Side-chain swaps in a nanobody against Heliobacterium pyridoxamine 5'-phosphate oxidase

The target is a pyridoxamine 5'-phosphate oxidase from Heliobacterium, with this sequence: MKEAIEFLNAHKTGCFATVENGKPRVRPWAFMLEDGGKFWFCTANNKDVYRQLKENPHMEFTSWEVFTIFRISGEVKFSQDIEMKKKILEENPGLKSLYGANDPVFEIFYLEHGNISFAGKTYEF

The site spans strands, helices and loops, mixing hydrophobic side chains with charged ones. The starting nanobody is: QVQLVESGGGLVQVGGSLRLSCVVSGSTFSNDDIGWYRQAPGKRREMVADIAFPLVIIYAGSVKGRFTISRDNAKKTSYLQMNNVKPEDTGVYYCRLGEDKSYWGQGTQVTVSS

This is the structural model for those sequences.
């Protein structure tokens, strides 16, 4: 598990899958941070990803390097935690130029339970 | 109405540099994906570079290391810096805004000459 999280932190950019009307949707996306067993992501509330996750919270994120593949999946929960919004923006300065922690369009969500696949091993958390 | 206007195209010598601009109006811009695509004569439009939310930057393999995409949200503008250009970079360059529903500009011609 520690090695999988280390890989994810080194390879934050990947593909993010959602469900829309029973069909898969996928686009490039980025992981934000892991904190306290929660895996955090962000969106804006006017994006398709936000609407899709509100209707169906199931997701999968994958990132990779050459022949090494990381996958994480589960059901997301949205959060209004201002301190976590600040932490996400601080750790991702590019976003800080786009959003403030109090910006009503800025949404954060996390996985607390789900599955990780990494280096031939599967983890349930 | 969303409008995208590309500029900065023209004639450039092999090995030279050119900077394209795309000004967006009628959109908040900051929440949308913004990218650059190109179309050579007789070929399909292809992705060159894209900035996807939340700041995922993707380049086509053929331009990686030579081109740089950027955005200025205050000016609602995206830039494509083209360095060390090659003949195969010749084509019409279009900017694109959005995810599933996309808005496109009219394009700006780039011609690489020896």
């Amino acid at each position: 598990m520690k090695e999988a999280i280390e890989f994810l932190n080194a390879h934050k950019t990947g593909c993010f899958a959602t469900v829309e009307n029973g069909k898969p949707r996928v686009r490039p996306w980025a992981f934000m941070l892991e904190d306290g067993g929660k895996f955090w992501f962000c969106t804006a509330n006017n994006k398709d990803v936000y609407r899709q996750l509100k209707e169906n919270p199931h997701m999968e994120f994958t990132s990779w390097e050459v022949f090494t593949i990381f996958r994480i999946s589960g059901e997301v929960k949205f959060s209004q935690d201002i301190e976590m919004k600040k932490k996400i923006l601080e750790e991702n300065p590019g976003l800080k130029s786009l959003y403030g922690a109090n910006d009503p369009v800025f949404e954060i969500f996390y996985l607390e339970h789900g599955n990780i696949s990494f280096a031939g091993k599967t983890y349930e958390f | 109405q969303v409008q995208l206007v590309e500029s900065g195209g023209g004639l450039v010598q092999v090995g030279g540099s050119l900077r394209l601009s795309c000004v967006v109006s009628g959109s908040t811009f900051s929440n949308d994906d913004i990218g650059w695509y190109r179309q050579a004569p007789g070929k399909r439009r292809e992705m060159v570079a894209d900035i996807a939310f939340p700041l995922v930057i993707i380049y086509a393999g053929s331009v990686k290391g030579r081109f740089t995409i950027s955005r200025d949200n205050a000016k609602k503008t995206s830039y494509l810096q083209m360095n060390n250009v090659k003949p195969e970079d010749t084509g019409v360059y279009y900017c694109r805004l959005g995810e599933d529903k996309s808005y496109w500009g009219q394009g700006t011609q780039v011609t690489v000459s020896s």

Numbering runs sequentially along each chain, without an antibody scheme, and all swaps are in the binder. Every structure and outcome here is a prediction, with no affinity measurement behind it. The starting design, our first running best, has no reliably modelled position on the target.

1. The first variant makes F53M and V56P in CDR2, where the old residues have no assignable contacts. It is predicted to improve binding and becomes the running best. M53 settles against target C42, T43, K47, Y99 and F106, with a backbone hydrogen bond to K47, while P56 grazes target T13. Flexible methionine may ease the fit, or proline may steady the loop.

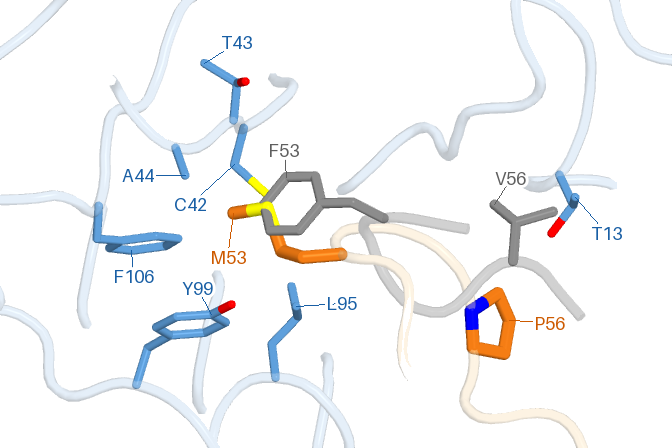
F53M and V56P near target T13, C42 and Y99, with old side chains gray, new ones orange and target residues blue. Throughout, dashed lines are the polar contacts of just the one model drawn; some don't hold up in repeat predictions, and the text doesn't count them.

2. M53Y and P54Y replace that methionine and a proline resting on target W29. The pair is computed to be strongly unfavorable. No dependable binding mode remains, perhaps because the two rings crowd the site or the loop needs proline's constraint.

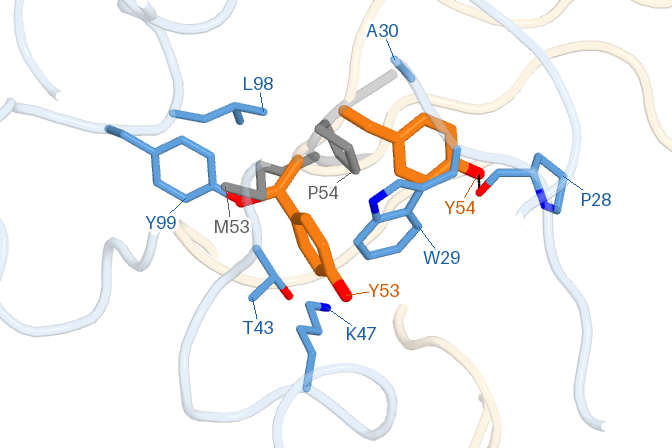
M53Y and P54Y beside target W29, K47 and Y99.

3. T28H changes a CDR1 residue that brushes target N46, and D100Y a CDR3 aspartate that forms a salt bridge with target R25 but sits near the like-charged D48. The swaps are predicted to be harmless but no better, and are not kept. H28 has no stable contact, Y100 skims target D48, and binder P54 gains target A30. Losing both an attraction and a repulsion may roughly cancel out.

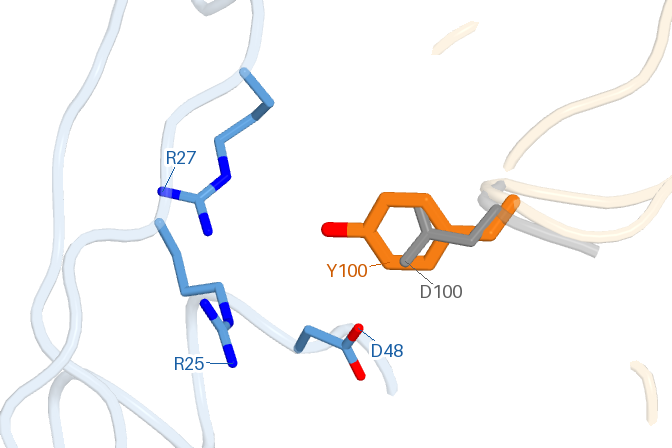
D100Y with target R25, R27 and D48.

4. N31Y and M53Q come next. In CDR1, N31 lies against target A44, Y99 and V105, with a hydrogen bond to Y99 and a backbone one to K47; M53 occupies the patch around target C42. This variant is expected to reduce affinity. The binder can no longer be placed reliably, possibly because polar glutamine suits that largely hydrophobic patch poorly.

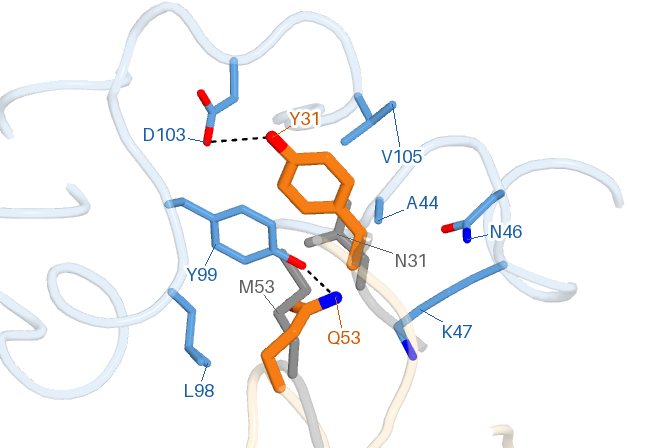
N31Y and M53Q among target A44, K47, Y99 and D103.

5. S30F alters a CDR1 serine with a backbone hydrogen bond to target N46, and L55F a CDR2 leucine against target P28 and W29. Together they are predicted to be harmful. F55 keeps those partners and binder P54 gains target A30, but F30 only brushes N46. Binder N31 loses target A44 and both hydrogen bonds, suggesting that added bulk displaces CDR1.

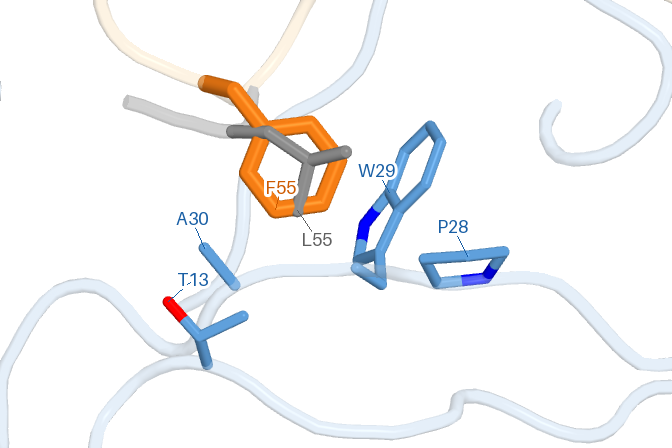
L55F next to target P28 and W29.

6. N31M and P54S replace the asparagine bonded to target Y99 and the proline on target W29. Binding is predicted to be severely impaired. No clear pose emerges; methionine cannot reproduce the amide's hydrogen bonding, and serine may loosen CDR2.

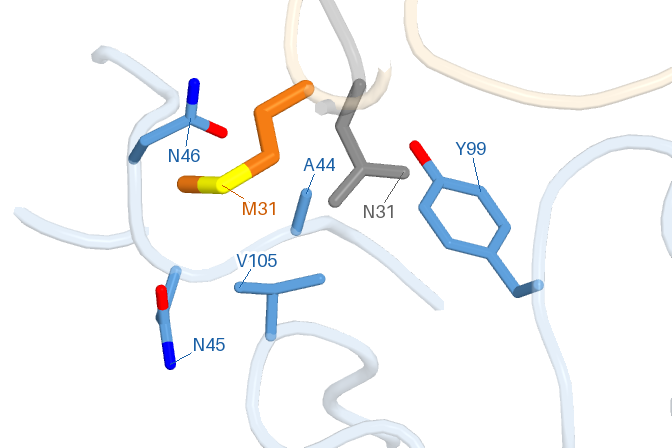
N31M near target A44, Y99 and V105.

7. N31Y is now paired with M53F, at positions that both touch target K47 and Y99. The combination is expected to enhance affinity and becomes the running best. Y31 retains target A44, Y99, V105 and the K47 backbone bond, adds D103 and F106, and hydrogen-bonds to D103 instead of Y99. F53 adds target L95 but loses its K47 backbone bond, while binder framework N73 bonds to the backbone of target L98. Tyrosine's reach plausibly helps. Only position 53 differs from variant 4, so phenylalanine is favored over glutamine there.

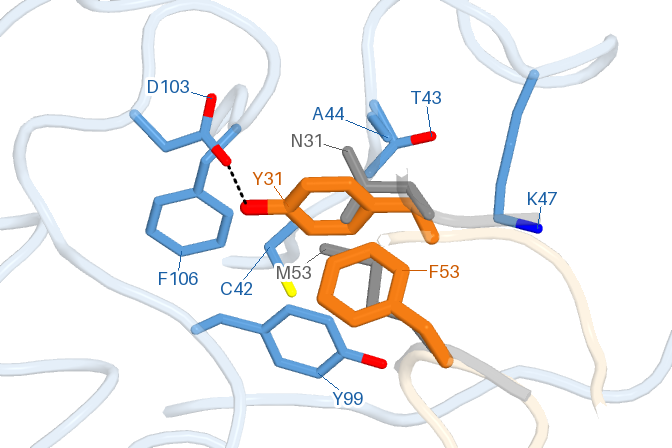
N31Y and M53F with target C42, Y99, D103 and F106.

8. Y31W and P54I replace the tyrosine bonded to target D103 and the proline against target W29 and C42. A large drop in affinity is expected. W31 keeps the tyrosine's contacts and I54 meets target W29, A30 and L95. Binder F53 gains target W29 but loses C42, L95 and F106, which points to a disturbed CDR2 as the likelier cause.

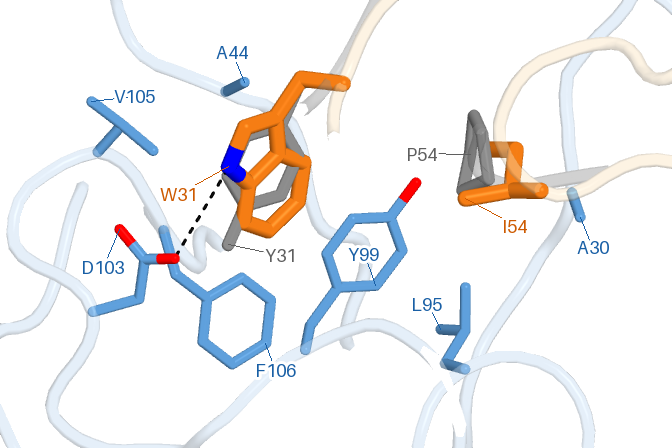
Y31W and P54I among target A30, L95, Y99 and D103.

9. P56V and I57L change CDR2 residues that do little: P56 grazes target T13, and I57 has no lasting contact. The pair is predicted to be helpful and is carried forward. V56 packs against target T13 and W29, while L57 still lacks a steady partner. Binder P54 trades target W29 for A30 and a backbone hydrogen bond to Y99, and binder F53 trades target L95 and F106 for W29. The loop seems to reseat, though either swap could be responsible.

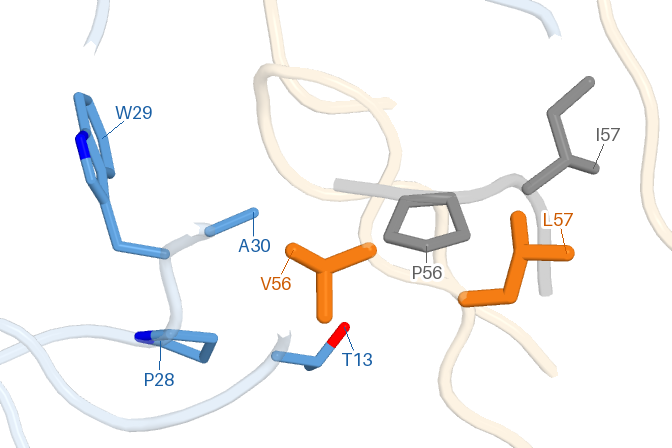
P56V and I57L beside target T13, P28 and W29.

10. S30T and F53V act on a serine now just reaching target Y99 and a ring contacting target W29, C42, T43, K47 and Y99. The result is computed to be highly unfavorable. The complex loses its defined arrangement, and valine is probably too short to fill the ring's space.

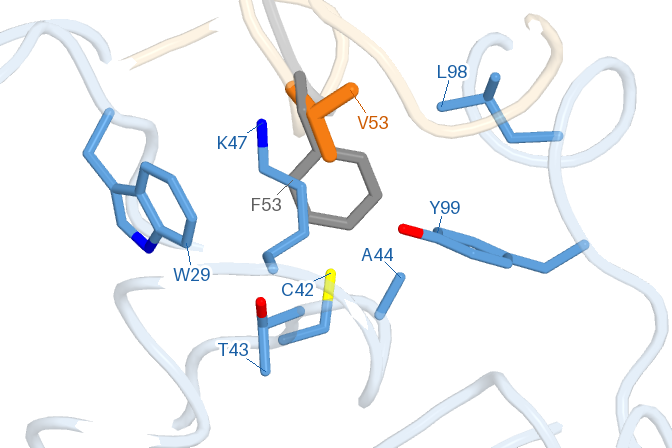
F53V amid target W29, C42, K47 and Y99.

11. Y31S replaces the ring spanning target A44, Y99, D103, V105 and F106, and D32Q a neighbor without a steady partner. This variant is predicted to impair binding greatly. S31 keeps the backbone bond to target K47 and bonds to N46, while Q32 stays unengaged. New contacts from binder S30, F53 and P54 apparently cannot make up for the ring's packing.

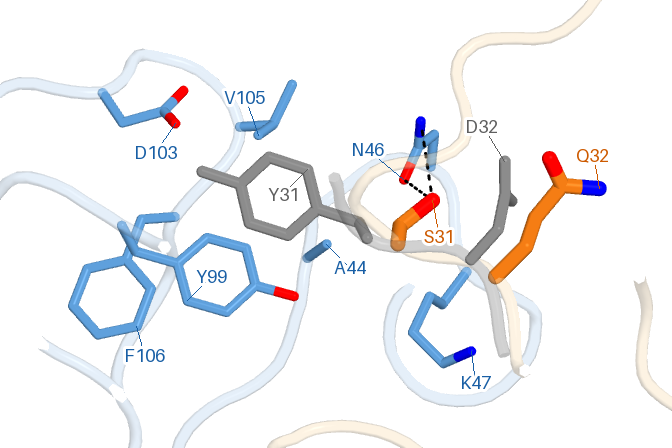
Y31S and D32Q near target N46, K47 and D103.

12. V56H and D100H put histidines in place of the valine on target T13 and W29 and the aspartate paired with target R25. Affinity is expected to fall sharply. H56 lies on target G94 instead, H100 hydrogen-bonds to target D48, and the contacts of binder F53 and P54 shift. Since variant 3 tolerates losing the salt bridge, position 56 is the stronger suspect.

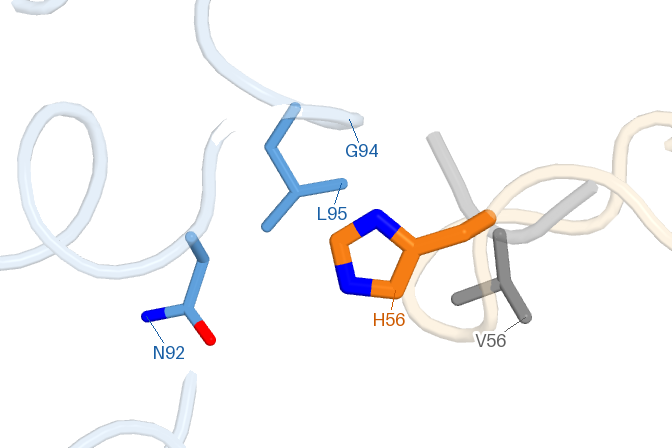
V56H near target N92, G94 and L95, with the old binder laid onto the new pose.

13. Y31R and V56L change the tyrosine bonded to target D103 and the valine against target T13 and W29. They are predicted to be very harmful, and no trustworthy pose remains. Arginine might seem a match for an aspartate, but it may pack less well than a ring, and leucine may be too long.

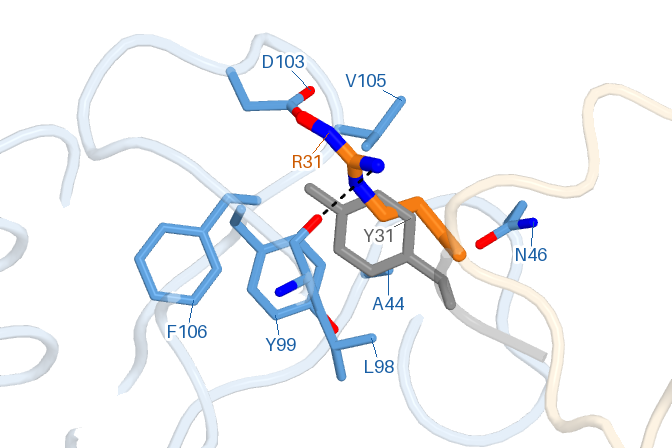
Y31R with target Y99, D103 and F106.

14. S30I and Y31H alter adjacent residues, one brushing target Y99 and the other packed against it and its neighbors. The variant is computed to be far less favorable. With no settled pose, the reason is a guess: histidine may fall short of target D103, or isoleucine may crowd CDR1.

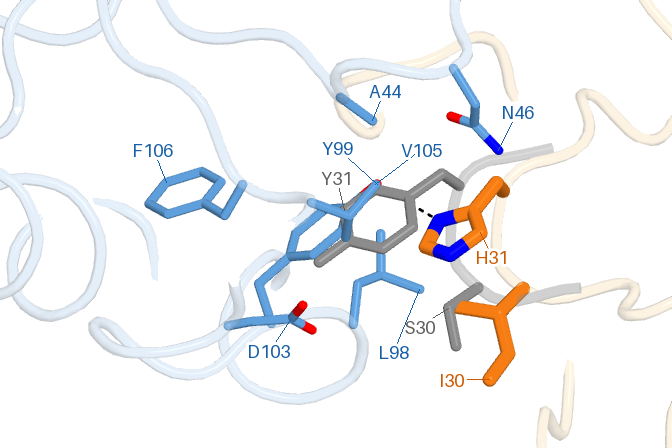
S30I and Y31H beside target N46, Y99 and D103.

15. A52V enlarges a CDR2 alanine in light contact with target P28, while P54V replaces the proline on target A30 and C42. Much weaker binding is predicted. The binder's placement becomes uncertain, consistent with a loop shape that depends on proline, though extra bulk at 52 could also matter.

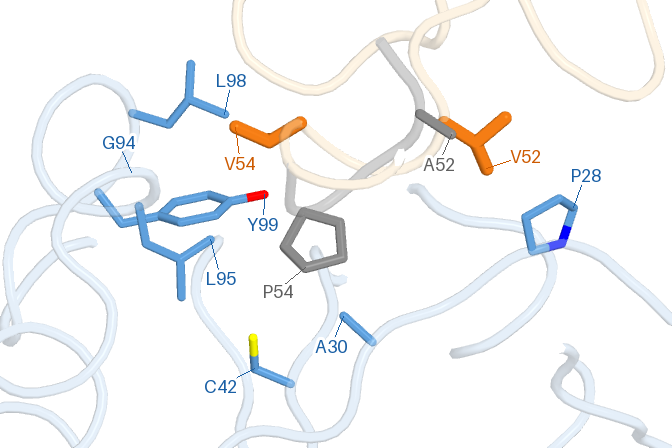
A52V and P54V among target P28, A30 and C42.

16. S30Y and F53L replace the serine near target Y99 and the ring between target W29, C42 and Y99. These swaps are expected to reduce affinity steeply. No reliable complex is modelled. Leucine is hydrophobic but may miss the ring's flat packing, and tyrosine may not fit at 30.

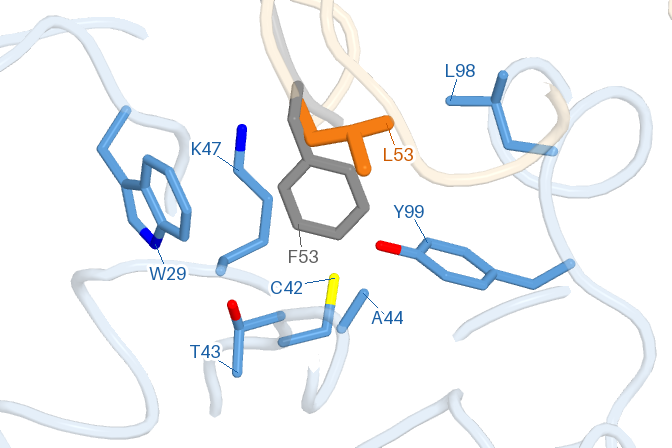
F53L with target W29, C42, K47 and Y99.

The overall best is variant 9: QVQLVESGGGLVQVGGSLRLSCVVSGSTFSYDDIGWYRQAPGKRREMVADIAFPLVLIYAGSVKGRFTISRDNAKKTSYLQMNNVKPEDTGVYYCRLGEDKSYWGQGTQVTVSS

It has a confidently modelled interface and is predicted to bind far better than the start. Because positions 53 and 56 return to their original residues, the only net swaps are N31Y and I57L.

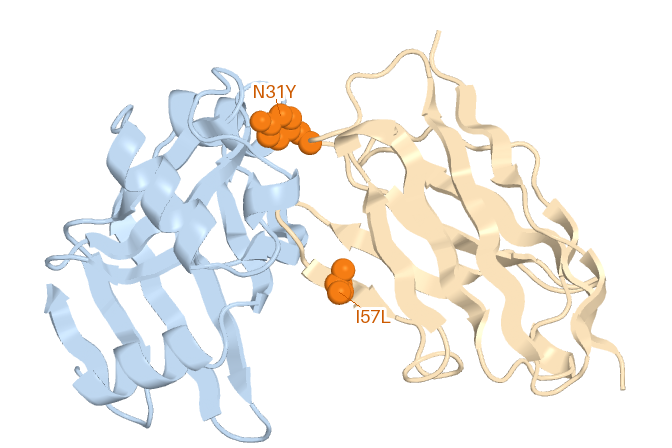
The final complex, with the target pale blue, the binder pale orange, and the changed side chains Y31 and L57 as orange spheres.

The predictions favor an interface built on two binder aromatics: tyrosine at 31, covering the patch around target Y99 and bonding to D103, and phenylalanine at 53, against target W29, C42 and K47. Methionine also serves at 53 in an earlier background. The rest of CDR2 supplies hydrophobic support, with proline at 54, compact valine at 56, L55 against target G94, L95 and L98, and I58 on target P28. Binder framework R71 and N73 engage target L98. Binder E99 and D100 form salt bridges with target K47 and R25, respectively, though both lie near target D48 and D100 appears replaceable.

The predictions argue against replacing binder P54, enlarging S30 or V56, exchanging Y31, or putting polar or branched aliphatic residues at 53. Each of these cautions comes from paired swaps, so the share owed to any one residue remains an inference.